The site on this ASCH domain-containing protein from Gammaproteobacteria posed a problem of mixed chemistry. Its loops presented aromatic rings, polar backbone groups and basic side chains close together, so a binder had to cover greasy surface without stranding polar atoms.

Target sequence: MSNALISIKPKHVANIISGKKTVELRTRSLNLPTGSKLWIYSTLPTGKVEVSTTIAFIETKPPAYIWKKHKDQICISKSEFDDYTNGRSQVTVIGLSDVKLVKKDLCLKTLRTFDTSFTPPQFFMKLTADKKIYSAFS

Starting binder: SGEDRRQLRELIETTSAFFDALLADADESSLDELYQEIKRLLQGAPPRAVSREQRRDLQRVLAGIAPGGNTAERIRARRREFERIFA

All structures and binding effects described here were computed, not measured in a laboratory. The binder, an 87-residue miniprotein, laid its second helix along the target's S117–K126 loop and reached the target's R28 and Y84 with its own loops. Each trial was compared with the best design so far, the parent sequence, and its mutations were carried forward only if it did better.

## Trial 1: L22I, A26G, G68E

With L22I, A26G and G68E in place, the binder was predicted to fall far behind the parent sequence. Binder E68 gained a salt bridge to target K9, but I22 packed against target R28 and F123 without the backbone hydrogen bond that L22 had made to R28. Binder D25 also lost its salt bridge to that arginine, suggesting that disturbance here outweighed the new charge pair.

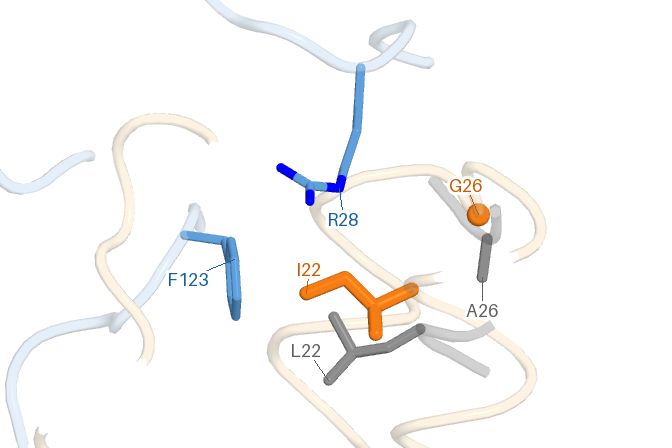
L22I and A26G near target R28 and F123, with old side chains gray, new ones orange and target residues blue. The close-ups each come from a single predicted structure, whose polar contacts are dashed; some don't hold up in repeat predictions, and the text doesn't count them.

## Trial 2: D27E, D32S, E33D

On introducing D27E, D32S and E33D, predicted binding suffered. Binder D32, in helix 2, had hydrogen-bonded to the backbone of target Q122 and F123, whereas the shorter, neutral serine only packed against F123. That loss probably outweighed new bonds from E27 to target N31 and from D33 to target K131.

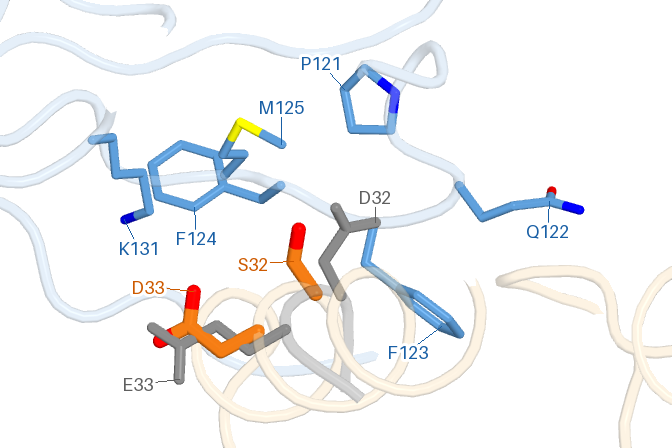
D32S and E33D beside target P121–M125 and K131.

## Trial 3: Q43N

Q43N stood about level with the parent sequence in the predictions. Shortening this helix 2 amide removed its packing against target S117, a contact that apparently contributed little.

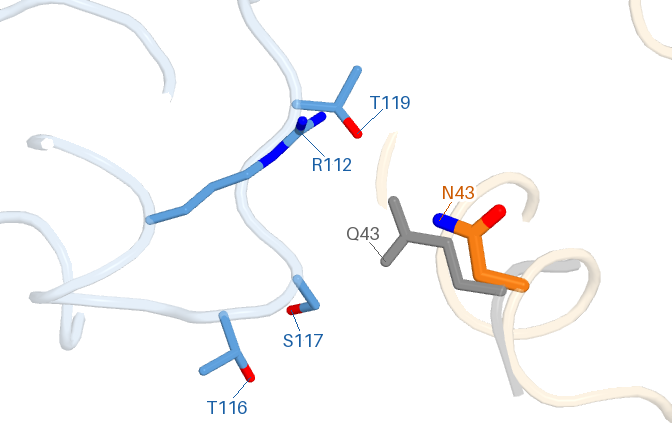
Q43N near target R112, T116, S117 and T119.

## Trial 4: Q43K

The computed effect of Q43K on binding was neutral. The longer lysine exchanged packing on target S117 for a hydrogen bond to the target's T116 backbone, with no evident net benefit.

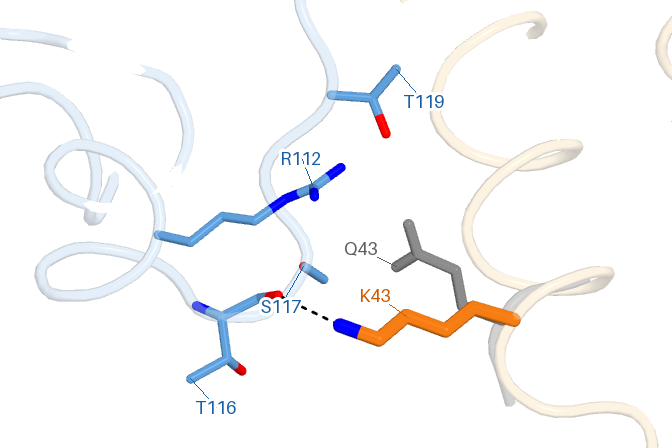
Q43K near target R112, T116, S117 and T119.

## Trial 5: A26L, Q43L, R74G

After A26L, Q43L and R74G, predicted affinity was about the same. Binder L26 only grazed target R28, as alanine had, and L43 still packed on target S117. Glycine removed the salt bridge from the binder's helix 4 to target D83, which therefore seemed dispensable.

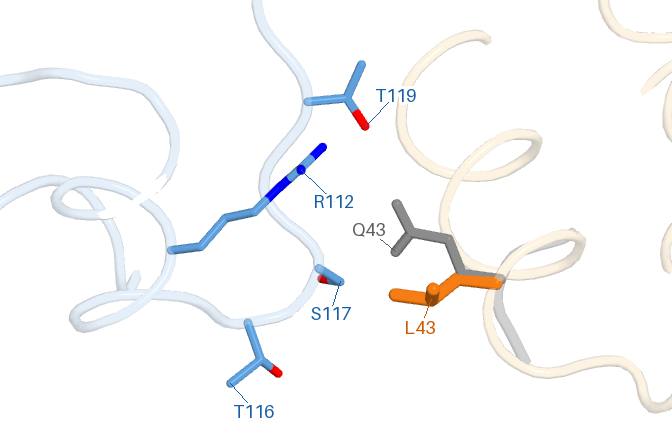
Q43L near target R112, T116, S117 and T119.

## Trial 6: A17Q

The A17Q variant was predicted to associate about as readily as the parent sequence. Neither side chain at this helix 1 position made lasting contact with the target.

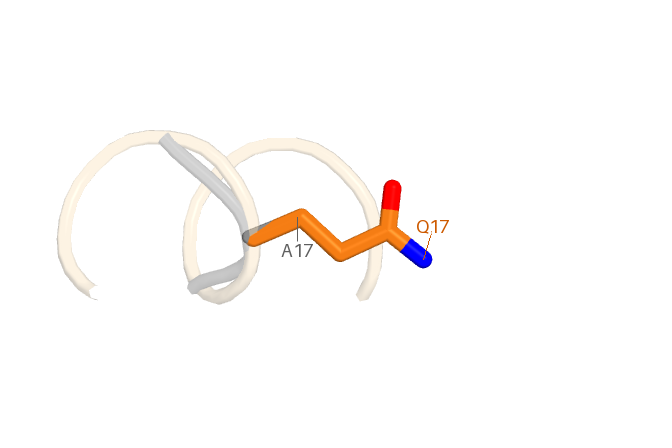
A17Q, with no target residue close enough to draw.

## Trial 7: D25Q, E28D, Y35T

With D25Q, E28D and Y35T, the binder appeared in the predictions to bind far worse, and no reliable complex emerged. In the parent sequence, D25 had paired with target R28 and R88, E28 with target R26, and Y35 had packed on target Q122. Neutralizing one acid while shortening the other plausibly undermined these charge pairs, although no mutation could be singled out.

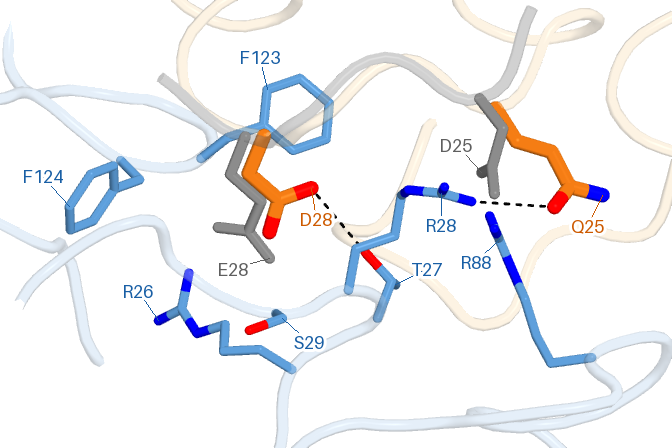
E28D and D25Q beside target R26–S29, R88, F123 and F124.

## Trial 8: D25S, D32N, R74L

Under D25S, D32N and R74L, predicted binding suffered severely, and the binder could not be placed with confidence. Its R74 had seemed dispensable in trial 5, so suspicion fell on the lost carboxylates. Serine could not form salt bridges with the target's arginines, and asparagine is a weaker acceptor than aspartate for backbone NH groups.

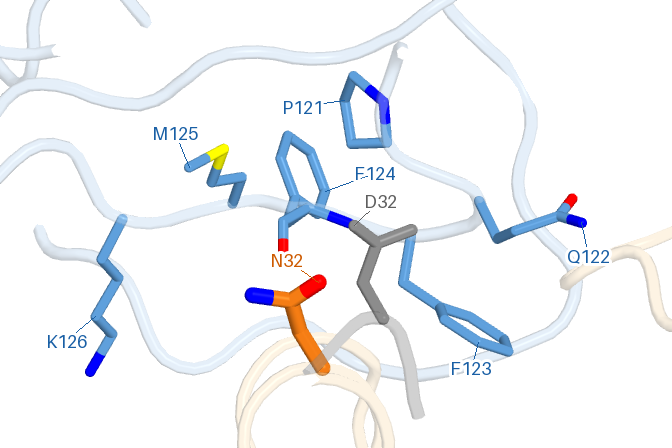
D32N beside target P121–K126.

## Trial 9: G69N

Set against the parent sequence, G69N was a predicted match. This binder loop position kept its backbone hydrogen bond to target Y84. The new amide bonded to target D83 while binder R74 lost its salt bridge there, perhaps an even exchange.

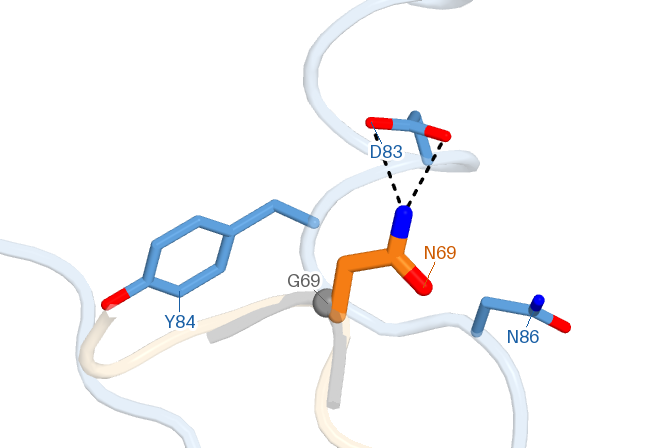
G69N near target D83, Y84 and N86.

## Trial 10: R40F

The modelled effect of R40F was neutral. The new ring in helix 2 packed on target S117, which arginine had only brushed, but a small polar serine presumably offered little hydrophobic surface to bury.

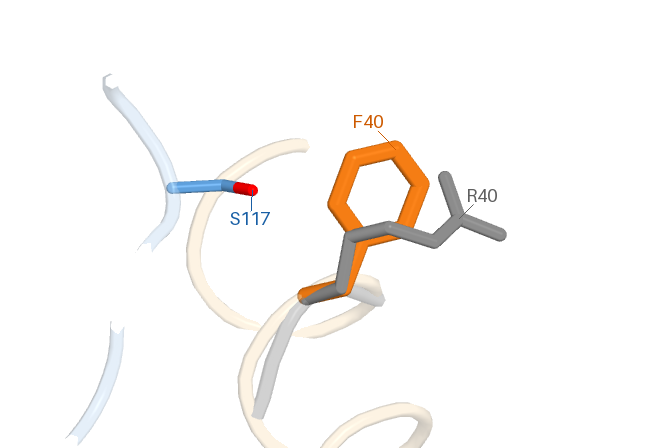
R40F beside target S117.

## Trial 11: K39I, Q43K, P46S

After K39I, Q43K and P46S, predicted affinity was higher, and this variant became the parent sequence. Binder K43 hydrogen-bonded to target T119 and the S117 backbone, despite lying near the like charge of target R112. Binder I39 made less contact with T119 than lysine had, and S46 stayed clear of the target. Since Q43K alone had been neutral, its companions may have helped position the lysine.

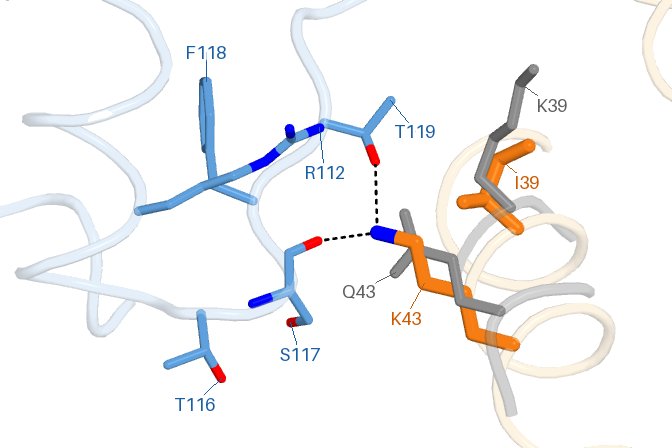
Q43K and K39I near target R112 and T116–T119.

## Trial 12: E28G

The E28G variant was predicted to associate far less readily than the parent sequence. The binder's glutamate, early in helix 2, had formed a salt bridge with target R26, packed against target R28, F123 and F124, and shared a backbone hydrogen bond with target S29. Glycine retained only glancing contacts, and binder P67 lost its packing on R26. In this setting, the glutamate apparently held the region together.

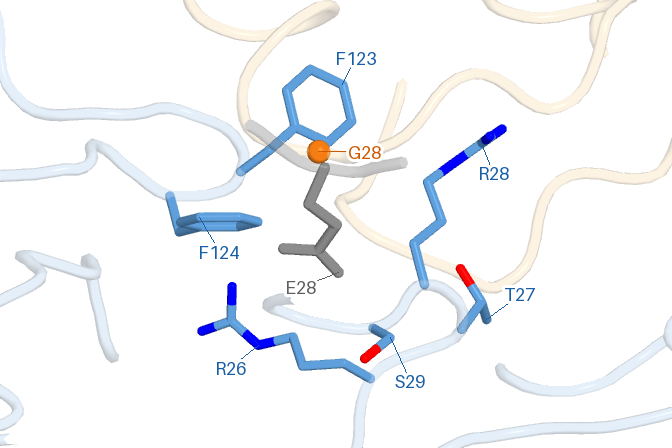
E28G beside target R26–S29, F123 and F124.

## Trial 13: D25Y, Q36Y, G69F

With D25Y, Q36Y and G69F in place, the binder was predicted to underperform the parent sequence badly, with no dependable binding mode. Aromatic rings replaced the acid paired with target R28 and R88, the amide bonded to the target's T119 backbone, and the glycine against target Y84. Lost polar bonds or crowding could each have been responsible.

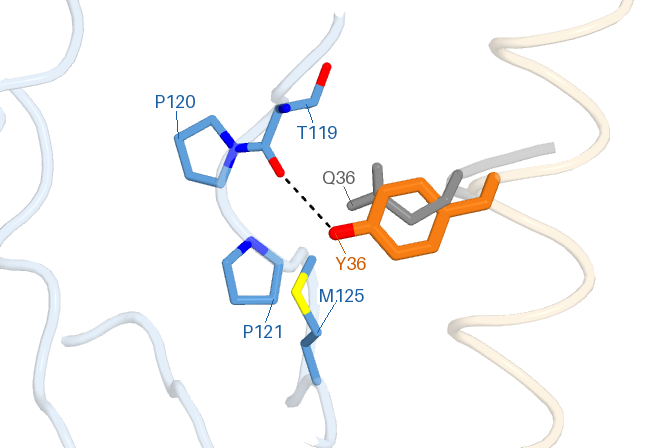
Q36Y near target T119, P120, P121 and M125.

## Trial 14: Q59R

As for Q59R, computed binding was essentially unaffected. This helix 3 position had no persistent target contact before or after, so the added charge had no partner.

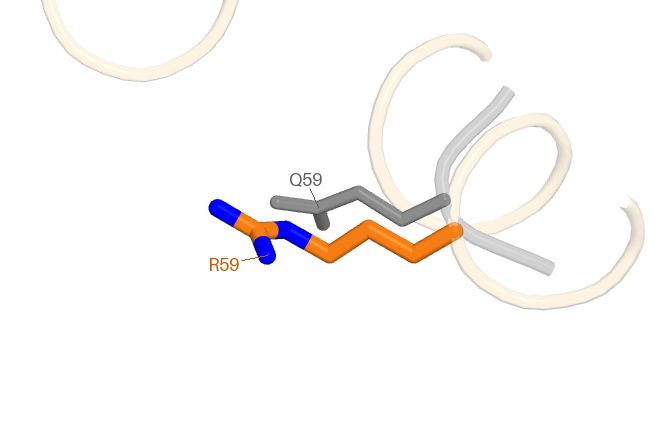
Q59R, with no target residue close enough to draw.

## Trial 15: E28G, P67A, N70Q

Together, E28G, P67A and N70Q outperformed the parent sequence in the predictions and were carried forward. Binder G28 now kept the backbone hydrogen bond to target S29. Binder A67 gave up proline's contacts with target R26, T27 and F123, and Q70 stayed off the target, but neighboring A66 settled against target Q122 and F123. Removing the rigid proline may have let this loop repack, which could explain why E28G was acceptable here after failing alone.

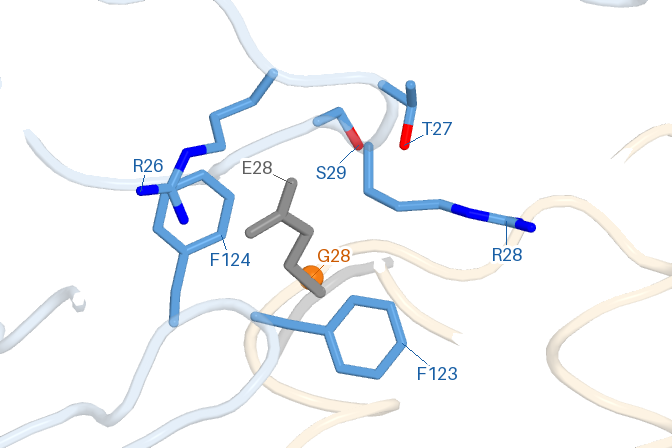
E28G beside target R26–S29, F123 and F124.

## Trial 16: D25Q, S29Y, L31W

The predicted effect of D25Q, S29Y and L31W was strongly detrimental, leaving the binder's position uncertain. Binder D25 again lost its charge, while large rings replaced binder S29, against target K126, and binder L31, against target R28 and F123. Crowding may have compounded the missing salt bridges.

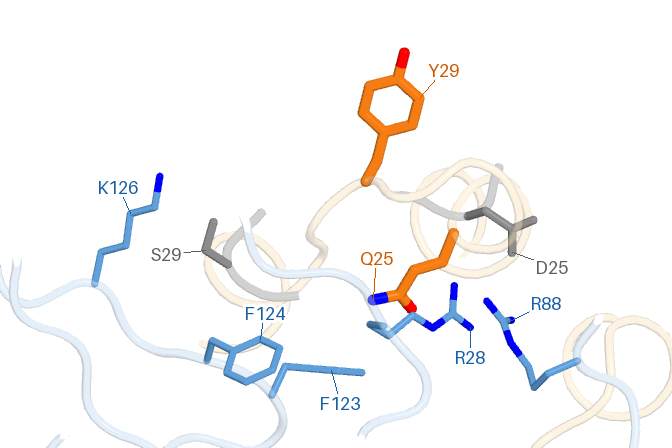
S29Y and D25Q, overlaid on the parent sequence's pose, near target R28, R88, F123, F124 and K126.

## Trial 17: Y35T, K43T, A66R

After Y35T, K43T and A66R, predicted affinity was much lower. Binder T35 packed on target F123 instead of Q122, T43 made no steady contact, and R66 largely lost alanine's packing on Q122 and F123. A long, charged side chain probably fitted that spot poorly, though the other mutations may have shared the cost.

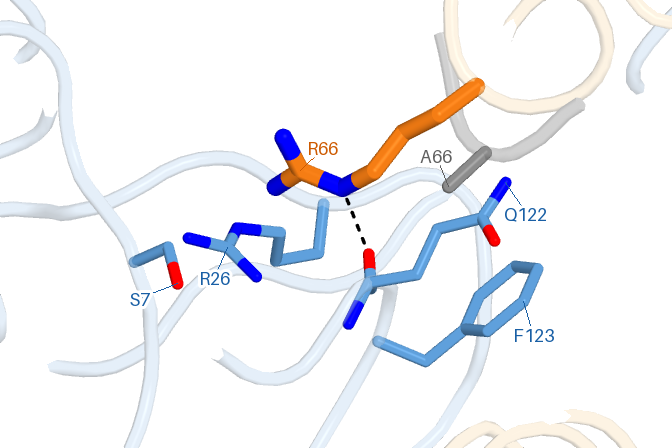
A66R near target S7, R26, Q122 and F123.

## Trial 18: D32E

The D32E variant was predicted to associate more readily than the parent sequence, and replaced it. Glutamate kept aspartate's hydrogen bonds to the backbone of target Q122 and F123, added one to the F124 backbone, and extended its packing to M125. The extra methylene probably let the carboxylate reach further into the loop's NH groups. Binder E33 also gained a salt bridge to target K131.

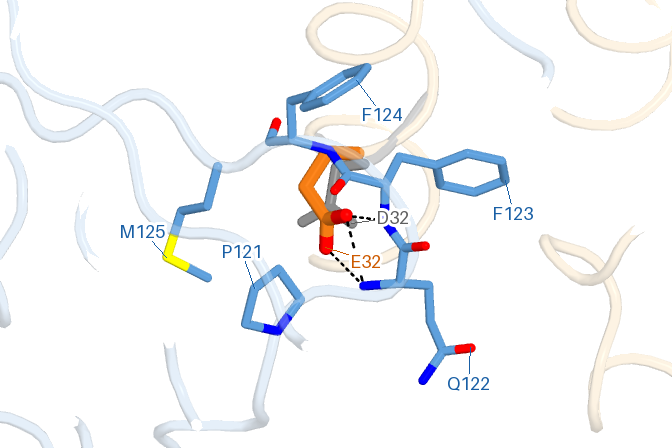
D32E beside target P121–M125.

## Trial 19: E32M

With E32M in place, the binder was predicted to fall far short of the parent sequence, and no convincing complex formed. Methionine is similar in length to glutamate but a poor hydrogen-bond acceptor. Despite the surrounding phenylalanines, the target's Q122–F124 backbone apparently needed a polar partner.

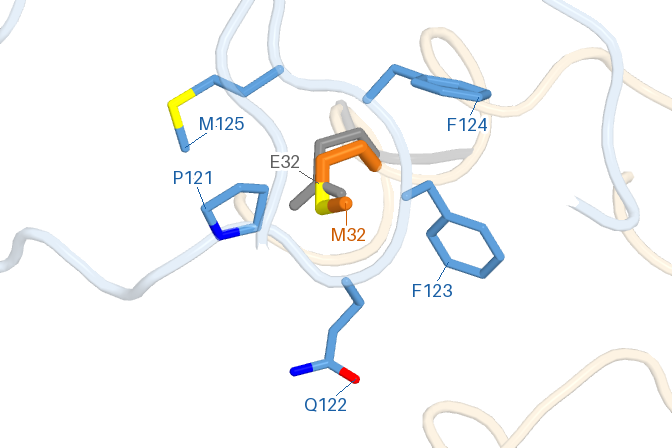
E32M, overlaid on the parent sequence's pose, beside target P121–M125.

## What the target favored

The best design came from trial 18 and carried E28G, D32E, K39I, Q43K, P46S, P67A and N70Q. It was predicted to bind far better than the starting binder, with a confidently modelled interface.

Final binder: SGEDRRQLRELIETTSAFFDALLADADGSSLEELYQEIIRLLKGASPRAVSREQRRDLQRVLAGIAAGGQTAERIRARRREFERIFA

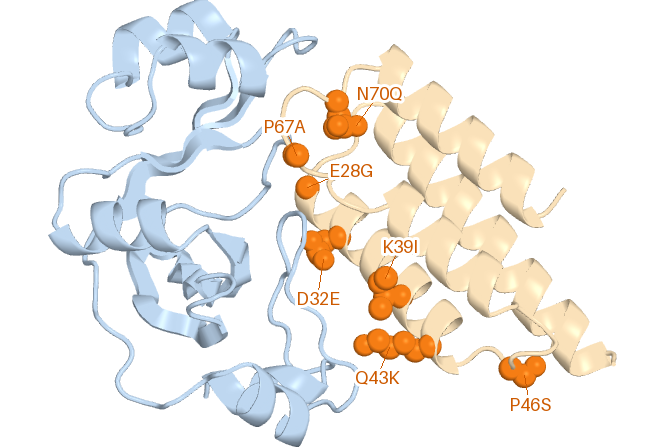
The final complex, with the target pale blue, the binder pale orange and side chains that differ from the start as orange spheres.

Above all, the predictions favored a carboxylate at binder position 32 against the target's Q122–F124 backbone, with glutamate preferred to aspartate. They also appeared to favor binder D25 between target R28 and R88: every variant replacing it fared far worse, although each carried other mutations. Around these acids, binder F18, L22, L31, I65 and A66 supplied nonpolar cover for target F123, while binder Y35 packed on Q122 and Q36 bonded to the T119 backbone.

Binder positions 17, 40, 43, 59, 69 and 74 tolerated at least one substitution, and extra contacts at the rim did little on their own. Glycine at binder position 28 was favored only alongside P67A and N70Q. The predictions argued against removing either central acid and, less certainly, against bulky replacements at binder positions 29, 31, 36 and 66.